Student: The target is a bacterial polymerase nucleotidyl transferase domain-containing protein: MIKAGCIPAWKTVNDGLDSQYQQAWKTAFRAAKVLRKRFKADEIRIGGSLLKRDRFHENSDIDLIVPGFTLSDKMDAERVLDCGHCSHAIDIVPLKSMLPLKAAYFLGRSVPIESR

The starting nanobody, numbered sequentially, is: QVQLQESGGGLVQAGGSLRLSCAASGILVSDADAAWYRQTPGKQRERIAIIGLTLNIHYVDSVKGRFTISRDDAKNTMYLQMNSLIPEDTAVYYCNLIYKYRSSSVDFWGRGTQVTVSS

Co-folded model of the target and the binder:
Amino acid sequence: MIKAGCIPAWKTVNDGLDSQYQQAWKTAFRAAKVLRKRFKADEIRIGGSLLKRDRFHENSDIDLIVPGFTLSDKMDAERVLDCGHCSHAIDIVPLKSMLPLKAAYFLGRSVPIESR
Amino acid sequence: QVQLQESGGGLVQAGGSLRLSCAASGILVSDADAAWYRQTPGKQRERIAIIGLTLNIHYVDSVKGRFTISRDDAKNTMYLQMNSLIPEDTAVYYCNLIYKYRSSSVDFWGRGTQVTVSS
Repeated sequence: MIKAGCIPAWKTVNDGLDSQYQQAWKTAFRAAKVLRKRFKADEIRIGGSLLKRDRFHENSDIDLIVPGFTLSDKMDAERVLDCGHCSHAIDIVPLKSMLPLKAAYFLGRSVPIESR
Repeated sequence: QVQLQESGGGLVQAGGSLRLSCAASGILVSDADAAWYRQTPGKQRERIAIIGLTLNIHYVDSVKGRFTISRDDAKNTMYLQMNSLIPEDTAVYYCNLIYKYRSSSVDFWGRGTQVTVSS
């Protein structure tokens, strides 16, 4: 479990992108708090490029895997979290509406984060 | 009853700075998207800055690099720091909170504060 304030560190020559990476993690934790508080999400996981710094770029999405969410929950949560032209898109992956094999794929490629 | 109150406006010379505040009551700033708009007479109100629930921020090009939106959740207050002001920034500035429910939203507005930038 990745805890708030324990952002994965890396060392690169691209210090500007390091700042964006740290900010994207902070955004992810803030979004997780909203999902827990307003959408009663229980487990929330991070996936995608936030887990692997080498794949993170300035327009990367923030992938939040939510095992208990349906497609309807994804759509409502993405609307609530979106502020129009804001830079980092939040992509909620709702496992409750997925076939079991596809859900297992996301579970295996994601890490739980603190949301409580 | 929700109330938004802007302060910090006034007269300033070009190149100067102002900090606008928007104090909220009856609603938590942390529960809403927060935005600043401005309006000159005869024109439509323009959104110039927004900070979302996840603290992600967007500015229109005309203010990007000069203005900074922020909020202080402990004081339940939103701010707009305005630097390098030019006469074209003269307007009434409004704070706006947008509370989004699952399928609807509600906008709350302040009464506005005048900013006048002289040459």

Tutor: All structures and binding changes here are computational predictions, not observations.

Student: In CDR2, T54 packs against target T27, R30 and A31, and N56 against target C86. Which way does T54L+N56M move binding?

Tutor: Upward, by prediction, so this becomes the reference. L54 keeps the threonine's contacts and adds target L81 and I90, while M56 adds target H88. The longer, hydrophobic side chains probably bury more surface, though their contributions can't be separated.

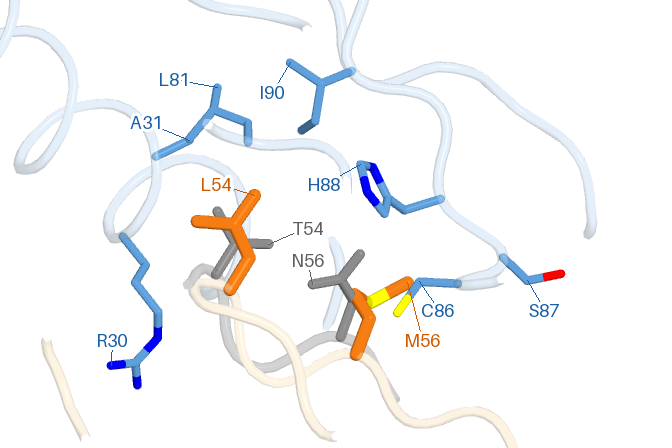
T54L+N56M near target R30, L81, H88 and I90, with old side chains gray, new ones orange and target residues blue. These views use one predicted model apiece and draw its polar contacts as dashes; the text follows the consensus of the predictions, so the two can differ.

Student: I50 in CDR2 grazes target C83, and Y99 in CDR3 rests on target R38. Does I50L+Y99T gain affinity?

Tutor: No, it reduces predicted affinity. L50 still grazes C83, and framework R47 gains a hydrogen bond to target H85, but T99 has no stable contact. Threonine may be too short to reach R38.

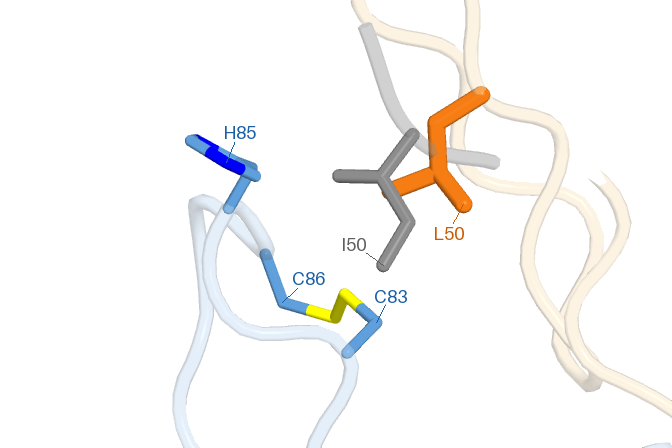
I50L beside target C83, H85 and C86.

Student: L53 contacts target V34. K100 packs against target V80 and hydrogen-bonds to target R38 and the R79 and D82 backbone. Should L53D+K100Y keep, gain or lose binding?

Tutor: It is expected to lose a great deal, and no reliable pose emerges. Aspartate suits a nonpolar neighbor poorly, and tyrosine lacks lysine's charged amine for backbone carbonyls. Either could be responsible.

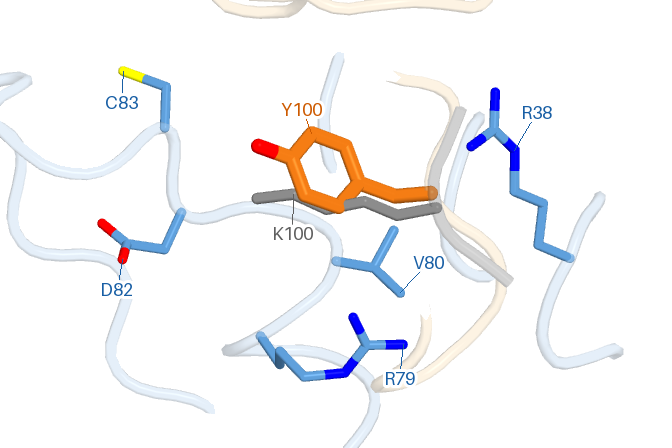
K100Y laid onto the earlier pose, near target R38, R79, V80 and D82.

Student: In CDR3, S104 makes a backbone hydrogen bond to target R79, which S105 brushes. How does S104N+S105P compare with the reference?

Tutor: It is predicted to bind far worse. N104 only brushes R79, and P105 has no stable contact. K100 and Y101 also lose their bonds to R79, and L54 loses target I90, although M56 gains target Q23. Proline's rigid backbone may distort the loop.

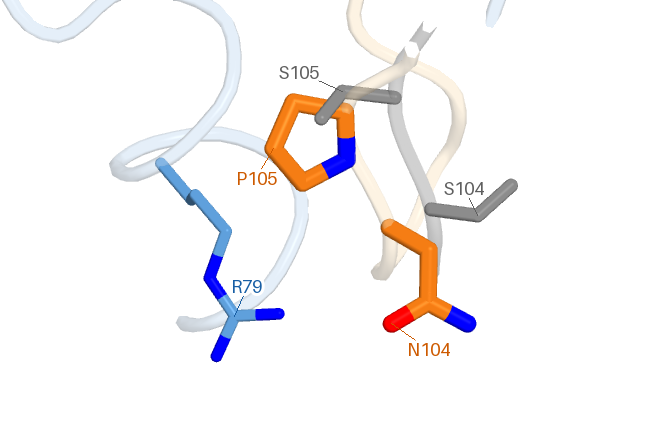
S104N+S105P beside target R79.

Student: With I50 lightly touching target C83 and Y99 on target R38, which direction does I50W+Y99E take?

Tutor: Downward: modelled binding deteriorates. W50, despite its bulk, still only grazes C83, and E99 forms no lasting contact, even with an opposite charge nearby. M56 gains C83, and K100 swaps a bond to target D82 for one to V80. Lost packing against R38 may contribute.

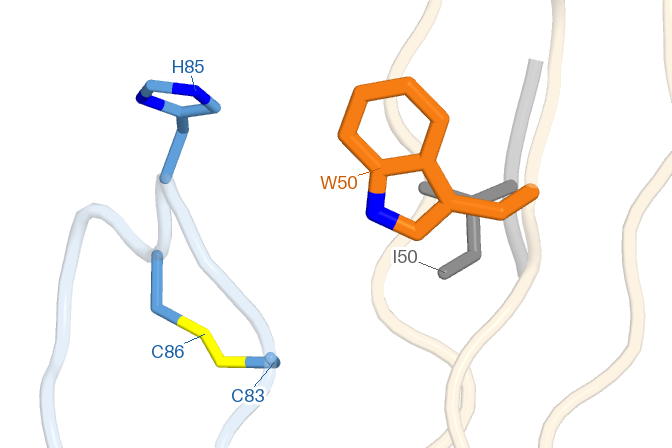
I50W beside target C83, H85 and C86.

Student: S30 in CDR1 has no stable contact, and G52 in CDR2 skims target C83. Is S30K+G52N a gain in affinity?

Tutor: Yes, predicted affinity improves, and both substitutions carry forward. N52 hydrogen-bonds to the target's L81 backbone and packs against C83, which M56 now contacts too. K30 finds no steady partner, so the new amide is the likelier cause.

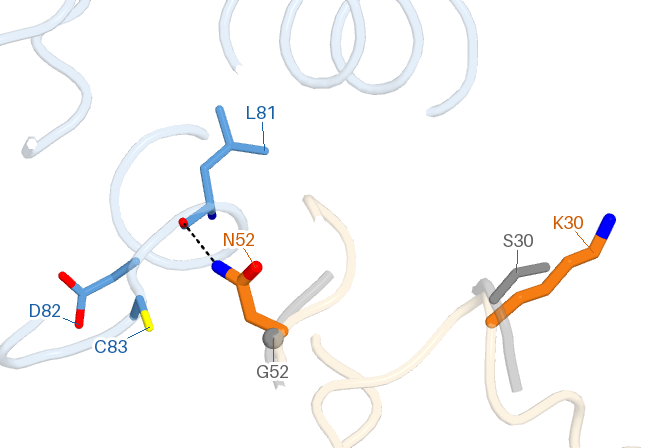
S30K+G52N, with target L81, D82 and C83.

Student: S103 and S105 both brush target R79. Would S103Y+S105A keep, gain or lose binding?

Tutor: It is predicted to lose binding. Y103 only skims target D76 and R79, and A105 has no stable contact. K100 gains a bond to target V80, but S104 loses its bond to R79, perhaps because the loop settles differently.

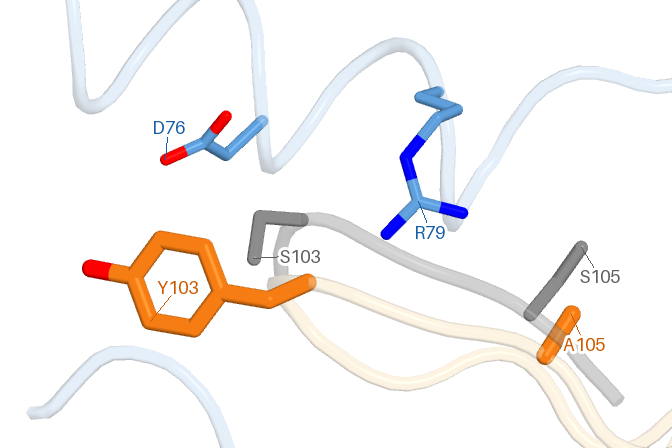
S103Y+S105A near target D76 and R79.

Student: N52 contacts target L81 and C83, while L54 sits among target T27, R30, A31, L81 and I90. How does N52G+L54I compare?

Tutor: It binds worse than the reference in the model, and the pose shifts. G52 loses the hydrogen bond and barely reaches C83, while I54, branching nearer its backbone, misses L81. Both positions let go of L81, suggesting that it helps anchor CDR2.

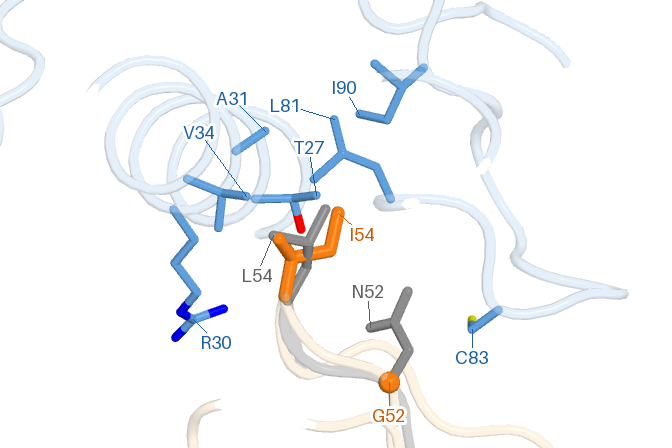
N52G+L54I among target T27, R30, A31, L81, C83 and I90.

Student: L54 occupies that same patch, and H58 in CDR2 leans on target H85. Which way does L54W+H58D go?

Tutor: Sharply downward in predicted binding, with no trustworthy pose. Tryptophan may be too large for the leucine's site, and aspartate has no ring to lay against H85, but neither effect is isolated.

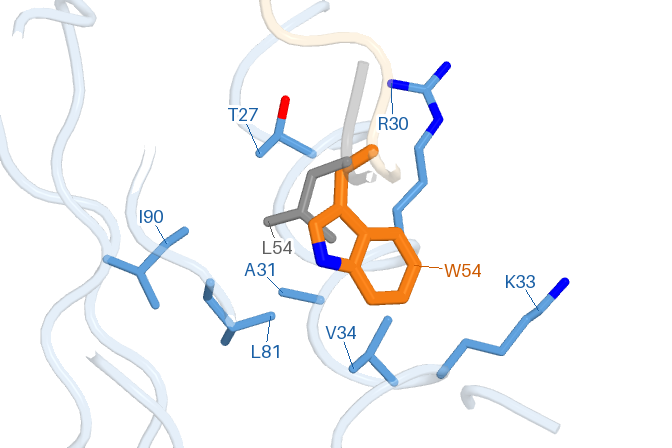
L54W laid onto the earlier pose, near target T27, R30, A31, L81 and I90.

Student: D33 in CDR1 grazes target D82, and S103 grazes target R79. Does D33E+S103Q raise affinity?

Tutor: No, computed affinity falls. E33 still grazes D82, while Q103 gains a hydrogen bond to target D76. The contacts don't explain the loss.

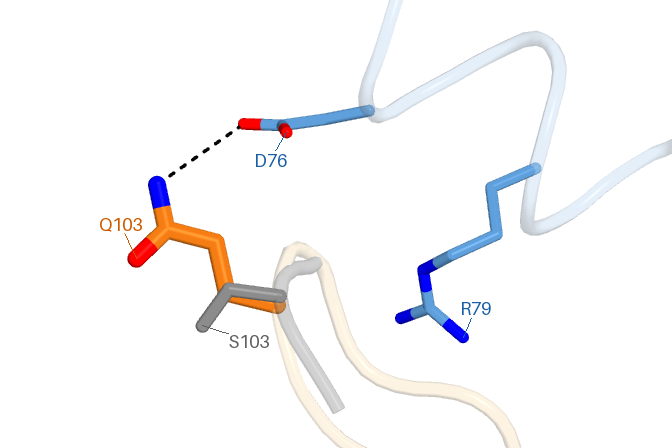
S103Q near target D76 and R79.

Student: Y101 and R102 make backbone hydrogen bonds to target R79. R102 also packs against target F39 and D76 and forms salt bridges with target D73 and D76. What is expected of Y101L+R102Y?

Tutor: A large predicted loss of binding. Both backbone bonds survive, and Y102 contacts F39 and hydrogen-bonds to the target's R38 backbone. The salt bridges vanish, however, which probably matters most: a neutral ring cannot balance two aspartates.

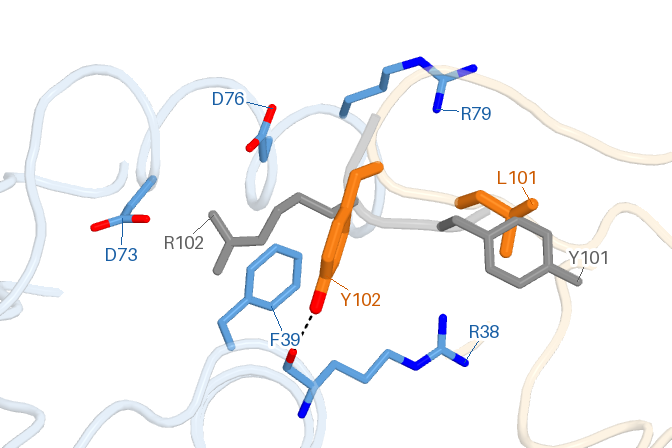
Y101L+R102Y near target R38, F39, D73, D76 and R79.

Student: R102 bridges those aspartates, and S105 brushes target R79. How does R102K+S105Q compare?

Tutor: It is modelled to bind worse. K102 keeps its D76 packing and R79 bond but loses F39 and both salt bridges. Q105 gains a hydrogen bond to R79, while Y101 loses its own. Positive charge alone seems insufficient, as arginine's broad tip can span two carboxylates.

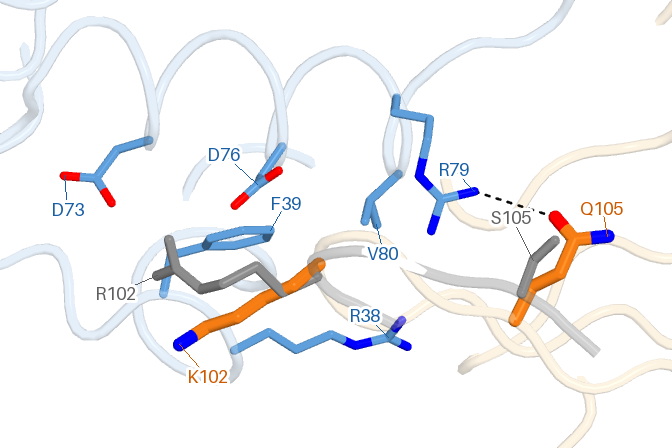
R102K+S105Q near target F39, D73, D76 and R79.

Student: Y99 rests on target R38, and D107 in CDR3 has no stable contact. Which direction does Y99M+D107E take?

Tutor: Upward: predicted binding improves, making this the reference. M99 only grazes R38 and E107 has no steady partner, but K100 gains a bond to the target's V80 backbone and S105 one to target R79. The benefit may come indirectly through loop shape. Close packing on R38 appears dispensable, so losing it may not explain the T99 and E99 variants.

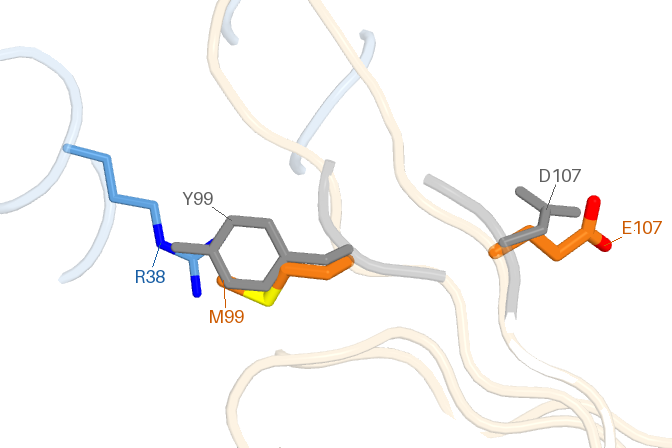
Y99M+D107E, with target R38.

Student: L54 fills its patch and now makes a backbone hydrogen bond to target R30, against which L55 packs. Is L54Y+L55Y a gain in affinity?

Tutor: No, predicted affinity drops steeply. The nanobody adopts a different pose, with neither tyrosine in stable contact. The rings may be too bulky for the original fit.

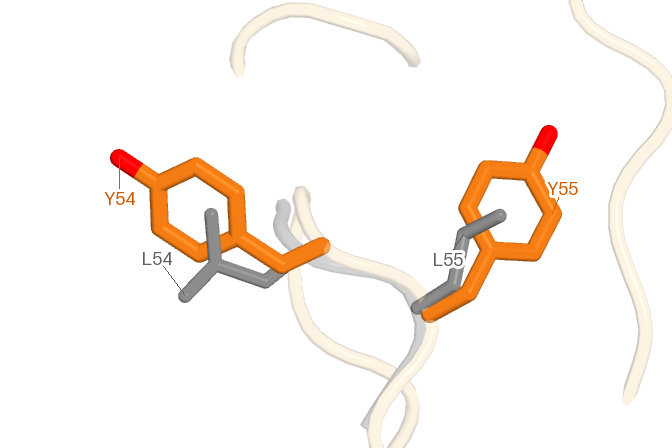
L54Y+L55Y, with the old binder laid onto the new pose and no target residue close enough to draw.

Student: I50 skims target C83, and Y101 bonds to target R79 through its backbone. Should I50P+Y101V keep, gain or lose binding?

Tutor: It is expected to lose heavily. P50 has no stable contact, and although V101 keeps the backbone bond, S105 loses its bond to R79. These modest changes hardly explain the drop, but proline may disturb the strand leading into CDR2.

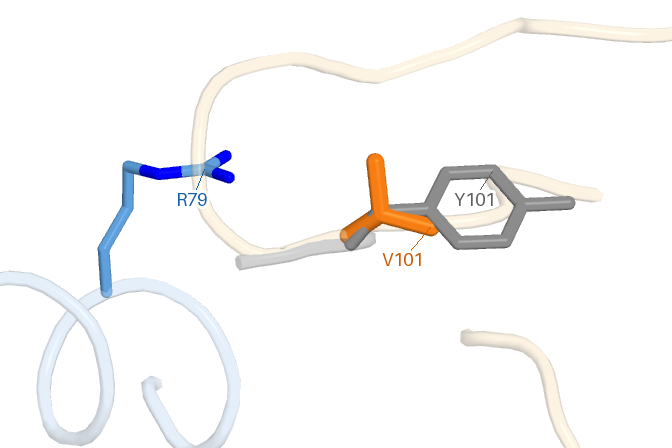
Y101V beside target R79.

Student: L54 packs from target T27 to I90, and S104 has its backbone bond to target R79. How does L54M+S104A compare?

Tutor: It is predicted to bind far worse, in a different pose. M54 has no stable contact, and A104 only grazes target D82 and G84. Leucine's shape may matter beyond its hydrophobicity, or losing the serine may unsettle CDR3.

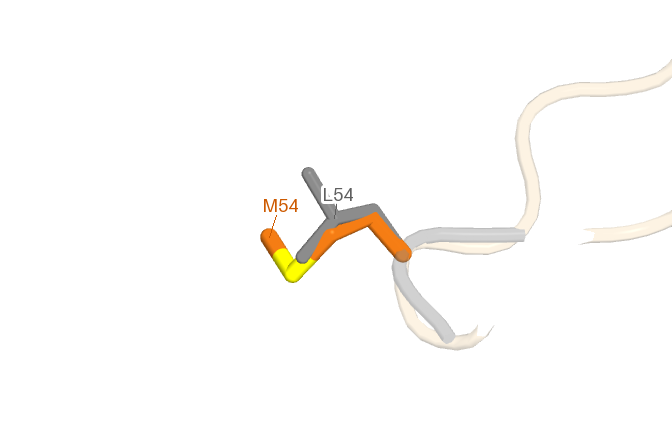
L54M, with the old binder laid onto the new pose and no target residue close enough to draw.

Student: Which design is best overall?

Tutor: The one carrying S30K+G52N+T54L+N56M+Y99M+D107E, predicted to bind far better than the start, with a confidently modelled interface: QVQLQESGGGLVQAGGSLRLSCAASGILVKDADAAWYRQTPGKQRERIAIINLLLMIHYVDSVKGRFTISRDDAKNTMYLQMNSLIPEDTAVYYCNLIMKYRSSSVEFWGRGTQVTVSS

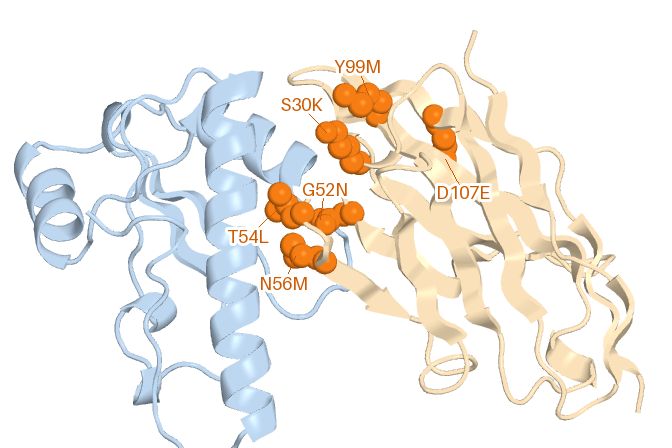
The final complex, with the target pale blue, the binder pale orange and side chains differing from the start as orange spheres.

Student: What does this target want from a binder?

Tutor: The predictions favor two gripping regions, though paired substitutions leave individual credit uncertain. In CDR2, they favor leucines at 53 to 55 against the target's T27 to V34 helix, with L54 also reaching target L81 and I90. N52 supplies an amide for the L81 backbone, while M56 and H58 cover the target's C83 to C86 loop.

In CDR3, they favor K100 bonding to the backbone of target R79, V80 and D82, and R102 pairing with target D73 and D76. Y101 and the small serines at 104 and 105 hydrogen-bond to target R79, and methionine suits 99.

They disfavor variants that put aromatics at 54, aspartate at 53 or 58, or proline at 50 or 105, and those that replace K100 or R102.